Client: Which surface of the target does this minibinder cover? The target is an RNA-binding S4 domain-containing protein from the FCB group, or possibly one domain of it.

Target sequence: MRIDLFLKVSGLLKTRSIASRAIGSGAVKLNGVRAKASASVEAGSVIELVIPDGTELTLKVLVVPENTNVSRKDRKSLYSVLSREE

Starting binder: MKKRIKKKLKKLFKKYGLEKAFKKMIKLYEEYGSPEGFEYFKSYLYDISKEARKELDEILEELKKEQ

In silico complex, binder last:
Amino acid sequence: MRIDLFLKVSGLLKTRSIASRAIGSGAVKLNGVRAKASASVEAGSVIELVIPDGTELTLKVLVVPENTNVSRKDRKSLYSVLSREE
Amino acid sequence: MKKRIKKKLKKLFKKYGLEKAFKKMIKLYEEYGSPEGFEYFKSYLYDISKEARKELDEILEELKKEQ
Repeated sequence: MRIDLFLKVSGLLKTRSIASRAIGSGAVKLNGVRAKASASVEAGSVIELVIPDGTELTLKVLVVPENTNVSRKDRKSLYSVLSREE
Repeated sequence: MKKRIKKKLKKLFKKYGLEKAFKKMIKLYEEYGSPEGFEYFKSYLYDISKEARKELDEILEELKKEQ
């Protein structure tokens, strides 16, 4: 799954457009390296994300869903938060 | 980026309680040189206030002219 789509379906960012801008700005690292627009994620991937309010998250991908129909209750089960810096 | 523009951006973000977001935006800009960060952080400001959007757009137009 593309990283921008994962960020949207996991509920970390509101829209795929916002996720794409986050990647383009350098606010997203995948496995310690600045994420590319074409990047895909898999289980075990480590994502570092700067949210627009300035919060920094480091998270581990646990599950990559096969489609975009993820219930609100299941969204947070797709990843675990390794650290949060406000 | 010129000091004057950076000070204007800092004042604007601080006015809306987003000084931490400003610091991250500037760090990303200095590290990667990408103007995409302004669009990313702008989207959050835009959700807060139409006035903040207008103020930010004016500063970014000034920055664009000096590039």

Consultant: The binder's second and third helices cover the target helix bearing Ile18, Arg21, Ala22 and Ser25, the loop at Gly26 and Ala27, and the stretch from Val50 to Glu56. The patch mixes nonpolar surface and exposed backbone with charged side chains. Every structure and ranking here comes from prediction, and none from experiment.

Client: Each mutant builds on the incumbent, the best design so far, and is compared with it. What does Asp47 to Thr do?

Consultant: It ranks about the same, so the starting design stays. Asp47 only grazes the target's Lys14, and threonine makes no lasting contact, so little seems to be at stake.

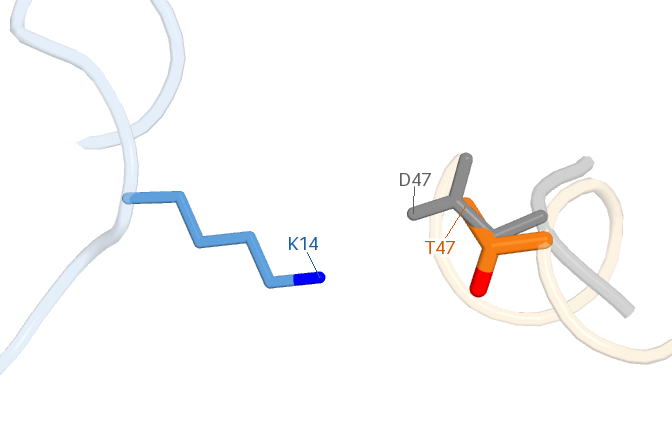
Asp47 to Thr near the target's Lys14, with the old side chain gray, the new one orange and target residues blue. Here and below, any dashes link polar atoms that lie close in one sampled model; the text follows the consensus of the predictions, so the two can differ.

Client: And Tyr46 to Glu, in the third helix?

Consultant: That ranks far higher and becomes the incumbent. Neither residue has a steady contact with the target, and binder Phe41 even loses its packing on the target's Val50. Glutamate may suit the binder's own helix better, but these contacts do not explain the gain.

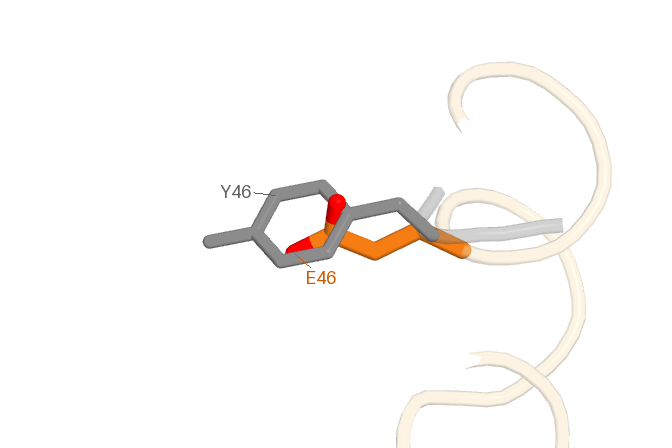
Tyr46 to Glu, with no target residue close enough to draw.

Client: What about Tyr40 to Phe, Phe41 to Val and Asp47 to Thr together?

Consultant: The mutant ranks far lower. Phenylalanine still sits among the target's Ile18, Ala22 and Pro52, but lacks the hydroxyl for tyrosine's hydrogen bond to the target's Val50 backbone. Valine scarcely reaches the target's Pro52, and threonine gives up the salt bridge that Asp47 makes with the target's Lys14 in this incumbent. Any of these could contribute.

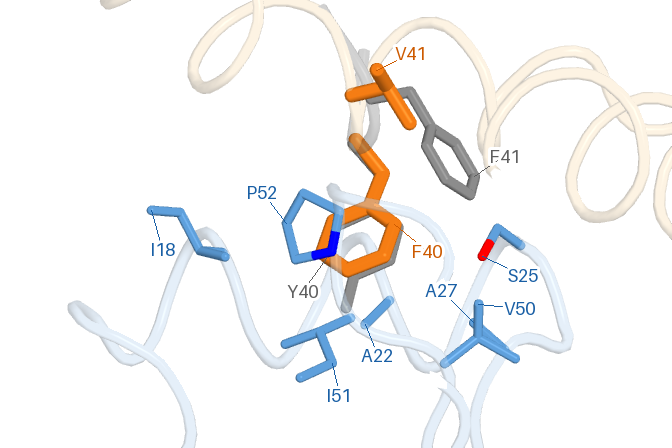
Tyr40 to Phe and Phe41 to Val, with target residues including Ile18, Ala22, Val50 and Pro52.

Client: Suppose we take Lys24 to Arg, Leu28 to Trp and Glu39 to Ala?

Consultant: Far lower than the incumbent. Arginine keeps the salt bridge to the target's Glu56 but loses the one to Glu85. Tryptophan spreads beyond the target's Ala27 onto Ser25, Gly26 and Val50, while alanine still touches the target's Arg21. The broader contact does not rescue the combination, and no single replacement can be blamed.

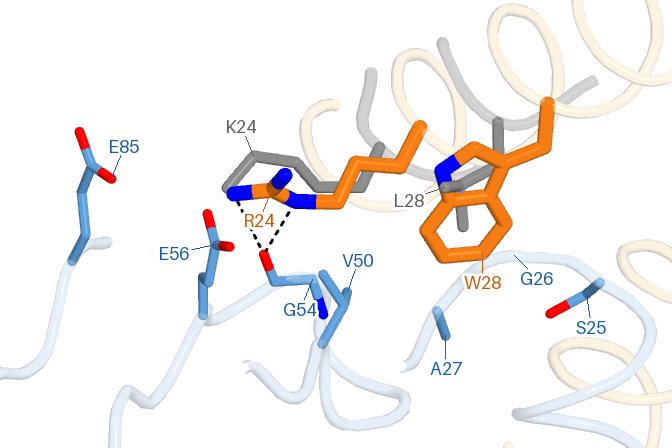
Lys24 to Arg and Leu28 to Trp, with target residues including Ala27, Val50, Glu56 and Glu85.

Client: How do Glu36 to Ile, Tyr40 to Phe and Phe41 to Leu fare?

Consultant: They rank far lower, and the binder can no longer be placed reliably. The original residues rest against the target's Gly24, the patch around Ala22, and Pro52, respectively. Losing the tyrosine hydroxyl is again a suspect, but there are no trustworthy new contacts to inspect.

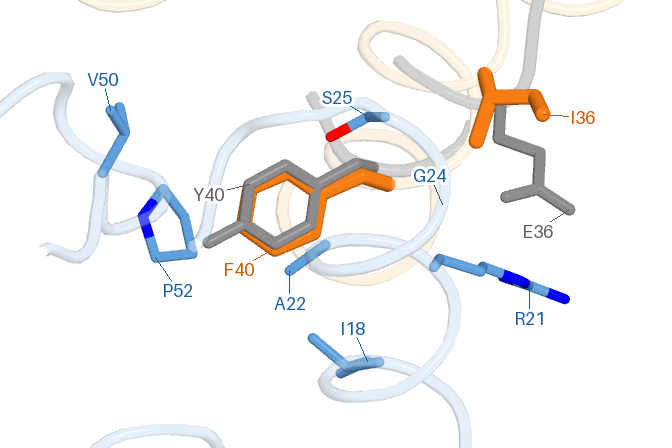
Tyr40 to Phe and Glu36 to Ile, with target residues including Arg21, Gly24, Val50 and Pro52.

Client: And Tyr40 to Met alone?

Consultant: This too ranks far lower, with an uncertain binding position. Methionine is nonpolar but flexible, and offers neither a ring nor a hydroxyl. The tyrosine's broad packing and its bond to the target's Val50 backbone probably help fix the binder in place.

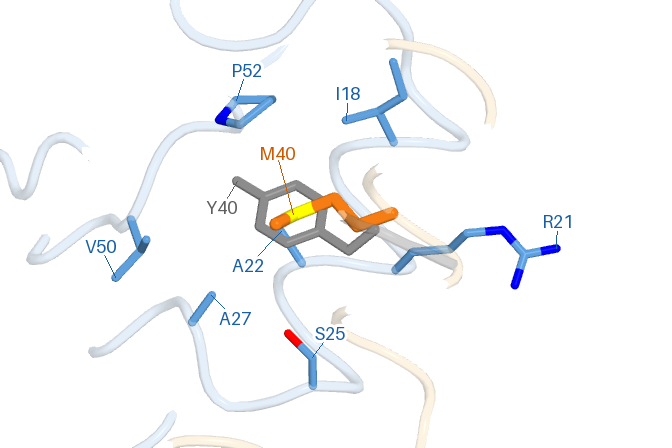
Tyr40 to Met, with target residues including Ile18, Arg21, Ala22 and Val50.

Client: What happens with Lys6 to Arg?

Consultant: The ranking is essentially unchanged, and the incumbent stays. This first-helix position keeps its positive charge and has no steady target contact in either form.

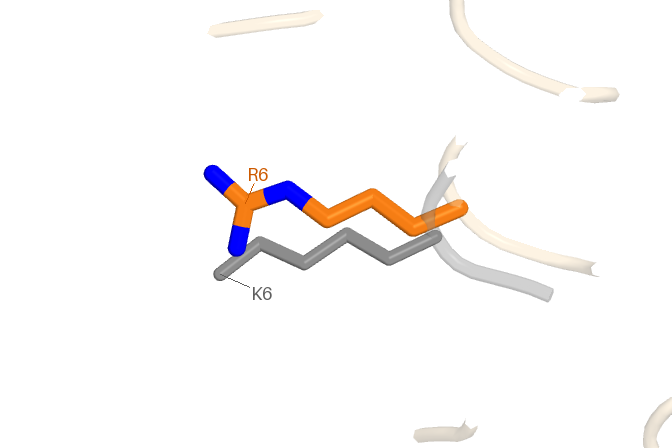
Lys6 to Arg, with no target residue near enough to show.

Client: What about Tyr32 to Trp, Ser34 to Gln and Glu36 to Tyr?

Consultant: That set ranks far lower. Tryptophan keeps the packing on the target's Gly26 and Arg34, and the new tyrosine touches the target's Gly24 and Ser25. Glutamine, though, loses serine's hydrogen bond to the target's Gly24 backbone. Elsewhere, binder Ser43 gains a bond to the target's Arg21, and binder Lys20 loses one to the target's Glu86. This region may have little room for bulkier residues.

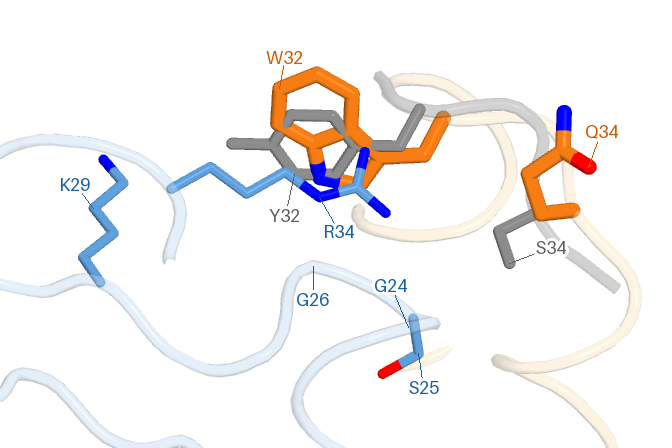
Tyr32 to Trp and Ser34 to Gln, with target residues including Gly24, Gly26 and Arg34.

Client: What does Tyr40 to Phe do by itself?

Consultant: It ranks far lower. The ring keeps its packing partners and adds the target's Val50 and Ile51, but the hydrogen bond to the Val50 backbone is gone, as is binder Lys20's bond to the target's Glu86. Only a hydroxyl has been removed, which suggests that it matters greatly, perhaps by satisfying a backbone group that the ring shields from water.

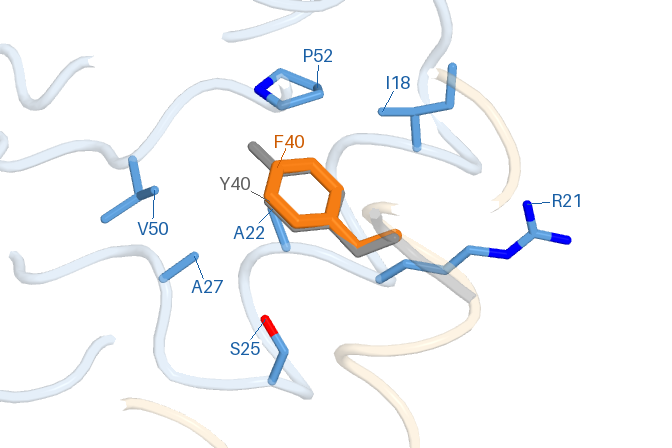
Tyr40 to Phe, with target residues including Ile18, Ala22, Val50 and Pro52.

Client: And Leu18 to Phe, in the second helix?

Consultant: The result ranks far lower. Leucine only brushes the target's Asp53, and phenylalanine has no steady contact. Other contacts shift, with binder Lys20 bonding to the target's Thr55 instead of Glu86. The larger ring may disturb the binder's own packing, but the interface gives no clear explanation.

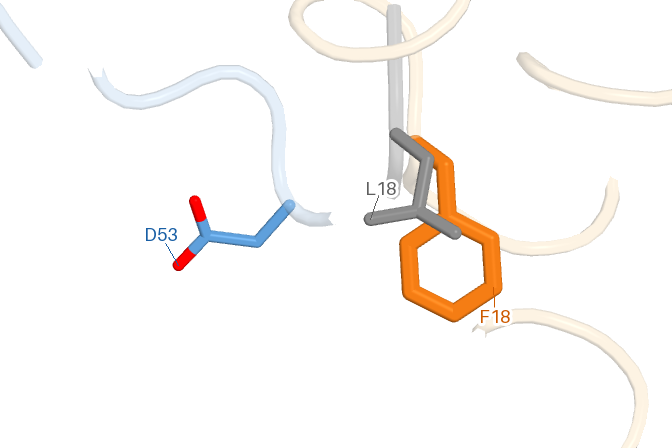
Leu18 to Phe near the target's Asp53.

Client: Now Lys24 to Glu, Leu28 to Phe and Glu39 to Ala?

Consultant: These rank far lower, leaving no dependable model of the complex. Lys24 pairs with the target's Glu56 and Glu85, so a negative charge there could well be repelled. The replacements facing the target's Ala27 and Arg21 may also contribute.

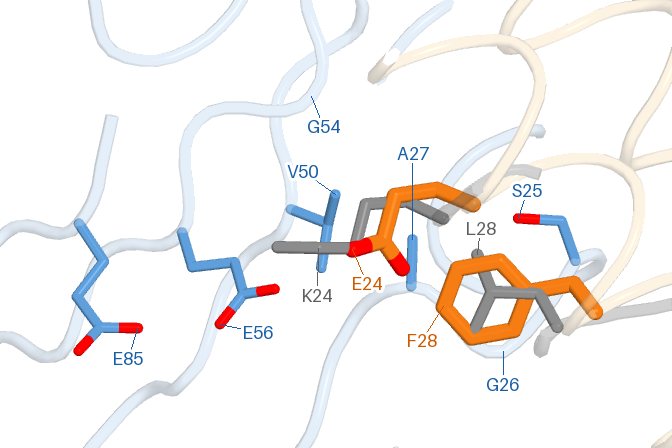
Lys24 to Glu and Leu28 to Phe, with target residues including Ala27, Glu56 and Glu85.

Client: How about Lys42 to Glu, Ser43 to Ala and Tyr44 to Val?

Consultant: This mutant ranks higher and takes over as incumbent, keeping Glu46. Position 42 stays clear of the target, alanine lightly touches the target's Ile18 and Arg21, and valine keeps the target's Pro52 while releasing Asp53. The backbone of binder Glu36, Gly37 and Tyr40 now hydrogen-bonds to the target's Ser25. Binder Lys24 loses its salt bridge to the target's Glu56, and binder Ser34 its bond to the target's Gly24. The third helix may be seated better, though the credit belongs to the whole set.

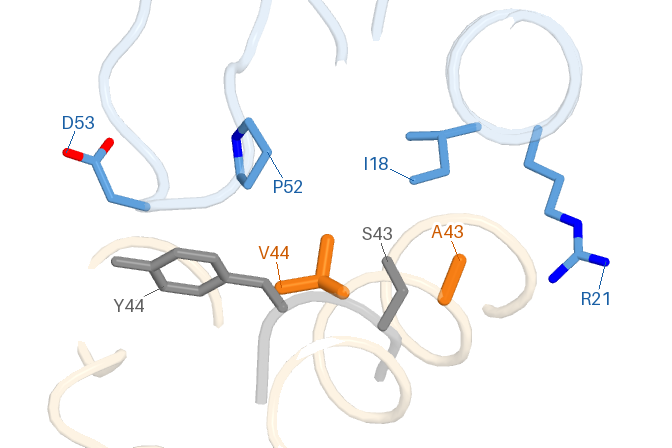
Tyr44 to Val and Ser43 to Ala, with the target's Ile18, Arg21, Pro52 and Asp53.

Client: On that incumbent, what do Tyr40 to Phe, Phe41 to Val and Asp47 to Thr do?

Consultant: They rank far lower again, this time without a reliable placement. Phe41 has no steady target contact in this incumbent, but the other replacements remove the groups that bond to the target's Val50 backbone and Lys14. The new bonds to the target's Ser25 apparently cannot compensate.

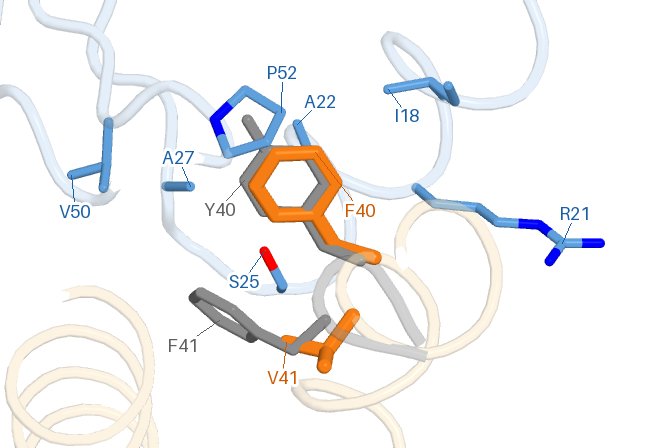
Tyr40 to Phe and Phe41 to Val, with target residues including Ala22, Ser25, Val50 and Pro52.

Client: And Lys20 to Leu, Glu36 to Asn and Val44 to Phe?

Consultant: The combination ranks lower. Leucine packs on the target's Thr55 but cannot keep lysine's hydrogen bond to it. Phenylalanine reaches the target's Asp53 as well as Pro52, and binder Lys24 regains its salt bridge to the target's Glu56. However, asparagine has no steady contact, and the backbone bonds to the target's Ser25 all vanish, which may outweigh those gains.

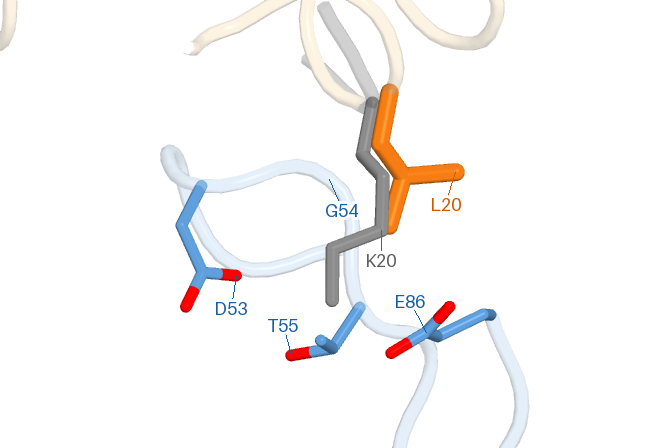
Lys20 to Leu, with the target's Asp53, Gly54, Thr55 and Glu86.

Client: What about Tyr32 to His?

Consultant: It ranks level with the incumbent, so tyrosine stays. Histidine gives up packing on the target's Gly26 but still lies against the target's Arg34 and adds a hydrogen bond to it, seemingly an even trade.

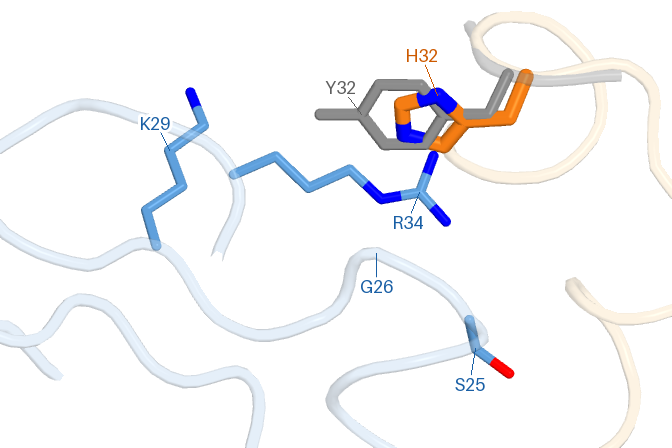
Tyr32 to His, with the target's Ser25, Gly26, Lys29 and Arg34.

Client: And Leu45 to Lys?

Consultant: Far lower, although neither residue steadily touches the target. Binder Glu36 and Gly37 lose their bonds to the target's Ser25, and binder Lys24 trades its bond to the target's Gly54 for a salt bridge with Glu56. Leucine may support the binder's core, where a charge could shift the helices.

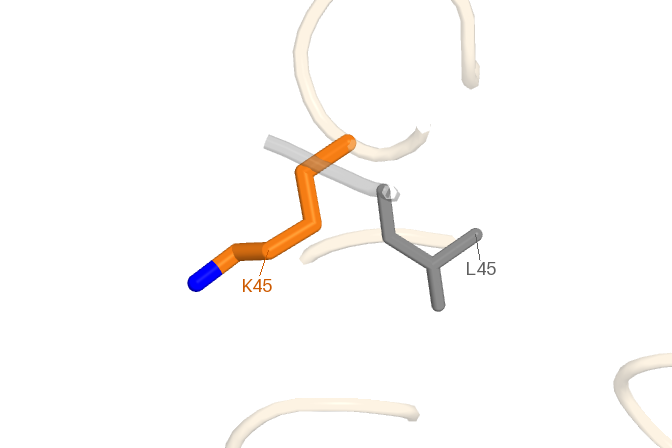
Leu45 to Lys, with no target residue within drawing range.

Client: What comes of Leu28 to Thr, Gly37 to Phe and Tyr40 to Glu?

Consultant: The mutant ranks far lower and has no convincing position on the target. Threonine offers less nonpolar surface to the target's Gly26 and Ala27. Phenylalanine adds bulk where glycine lies close to the target's Ser25, and glutamate puts a charge on a largely nonpolar patch. Each could do harm.

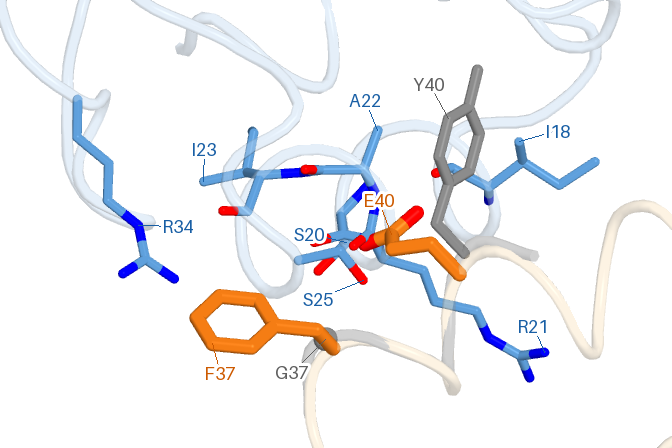
Tyr40 to Glu and Gly37 to Phe, laid onto the earlier design's pose, with target residues including Arg21, Ala22 and Ser25.

Client: And Leu28 to Ile?

Consultant: It ranks much the same, so leucine stays. Isoleucine, similar in size and character, covers the target's Gly26 and Ala27 too. Binder Gly37's bond to the target's Ser25 and binder Glu39's packing on the target's Arg21 drop out at no apparent cost.

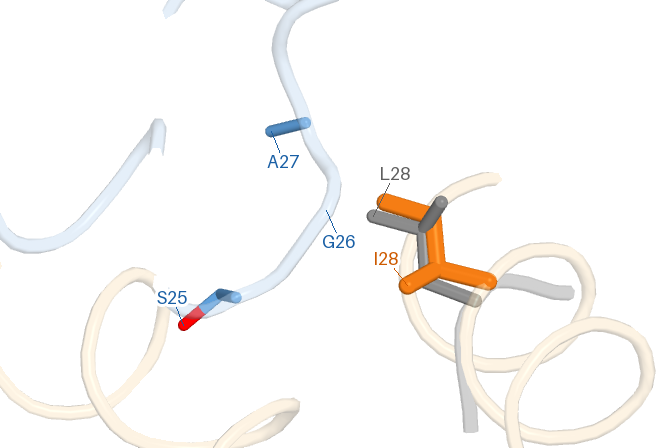
Leu28 to Ile, with the target's Ser25, Gly26 and Ala27.

Client: Which design comes out best overall?

Consultant: The one carrying Lys42 to Glu, Ser43 to Ala, Tyr44 to Val and Tyr46 to Glu. It ranks far higher than the start, and its interface is predicted with confidence.

Final sequence: MKKRIKKKLKKLFKKYGLEKAFKKMIKLYEEYGSPEGFEYFEAVLEDISKEARKELDEILEELKKEQ

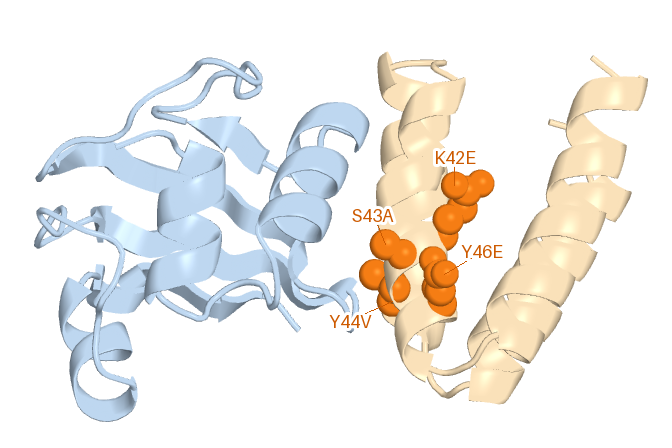
The final complex, with the target pale blue, the binder pale orange and the changed side chains as orange spheres.

Client: So what does this target want from a binder?

Consultant: Above all, the predictions favor tyrosine at binder position 40, its ring against the target's Ile18, Arg21, Ala22 and Ala27 and its hydroxyl bonded to the Val50 backbone. Even phenylalanine is a poor substitute. They also appear to favor a close approach to the target's Ser25 by the binder backbone around Glu36 and Gly37.

Around that center, the favored design has Lys20 and Lys24 bonding to the target's Thr55 and Gly54, and Asp47 pairing with the target's Lys14, though the separate value of these bonds is unproven. Leucine or isoleucine serves at binder position 28, against the target's Gly26 and Ala27, and tyrosine or histidine at 32, against the target's Arg34. Binder Val44 covers the target's Pro52, and is favored as a set with Glu42 and Ala43.

Positions with little or no target contact matter too: the predictions prefer glutamate to tyrosine at binder position 46, and disfavor phenylalanine at 18 and lysine at 45. Combinations that put a negative charge at 24 or large rings at 28, 36 or 37 also rank lower, so added bulk and extra contacts are no guarantee of better predicted binding.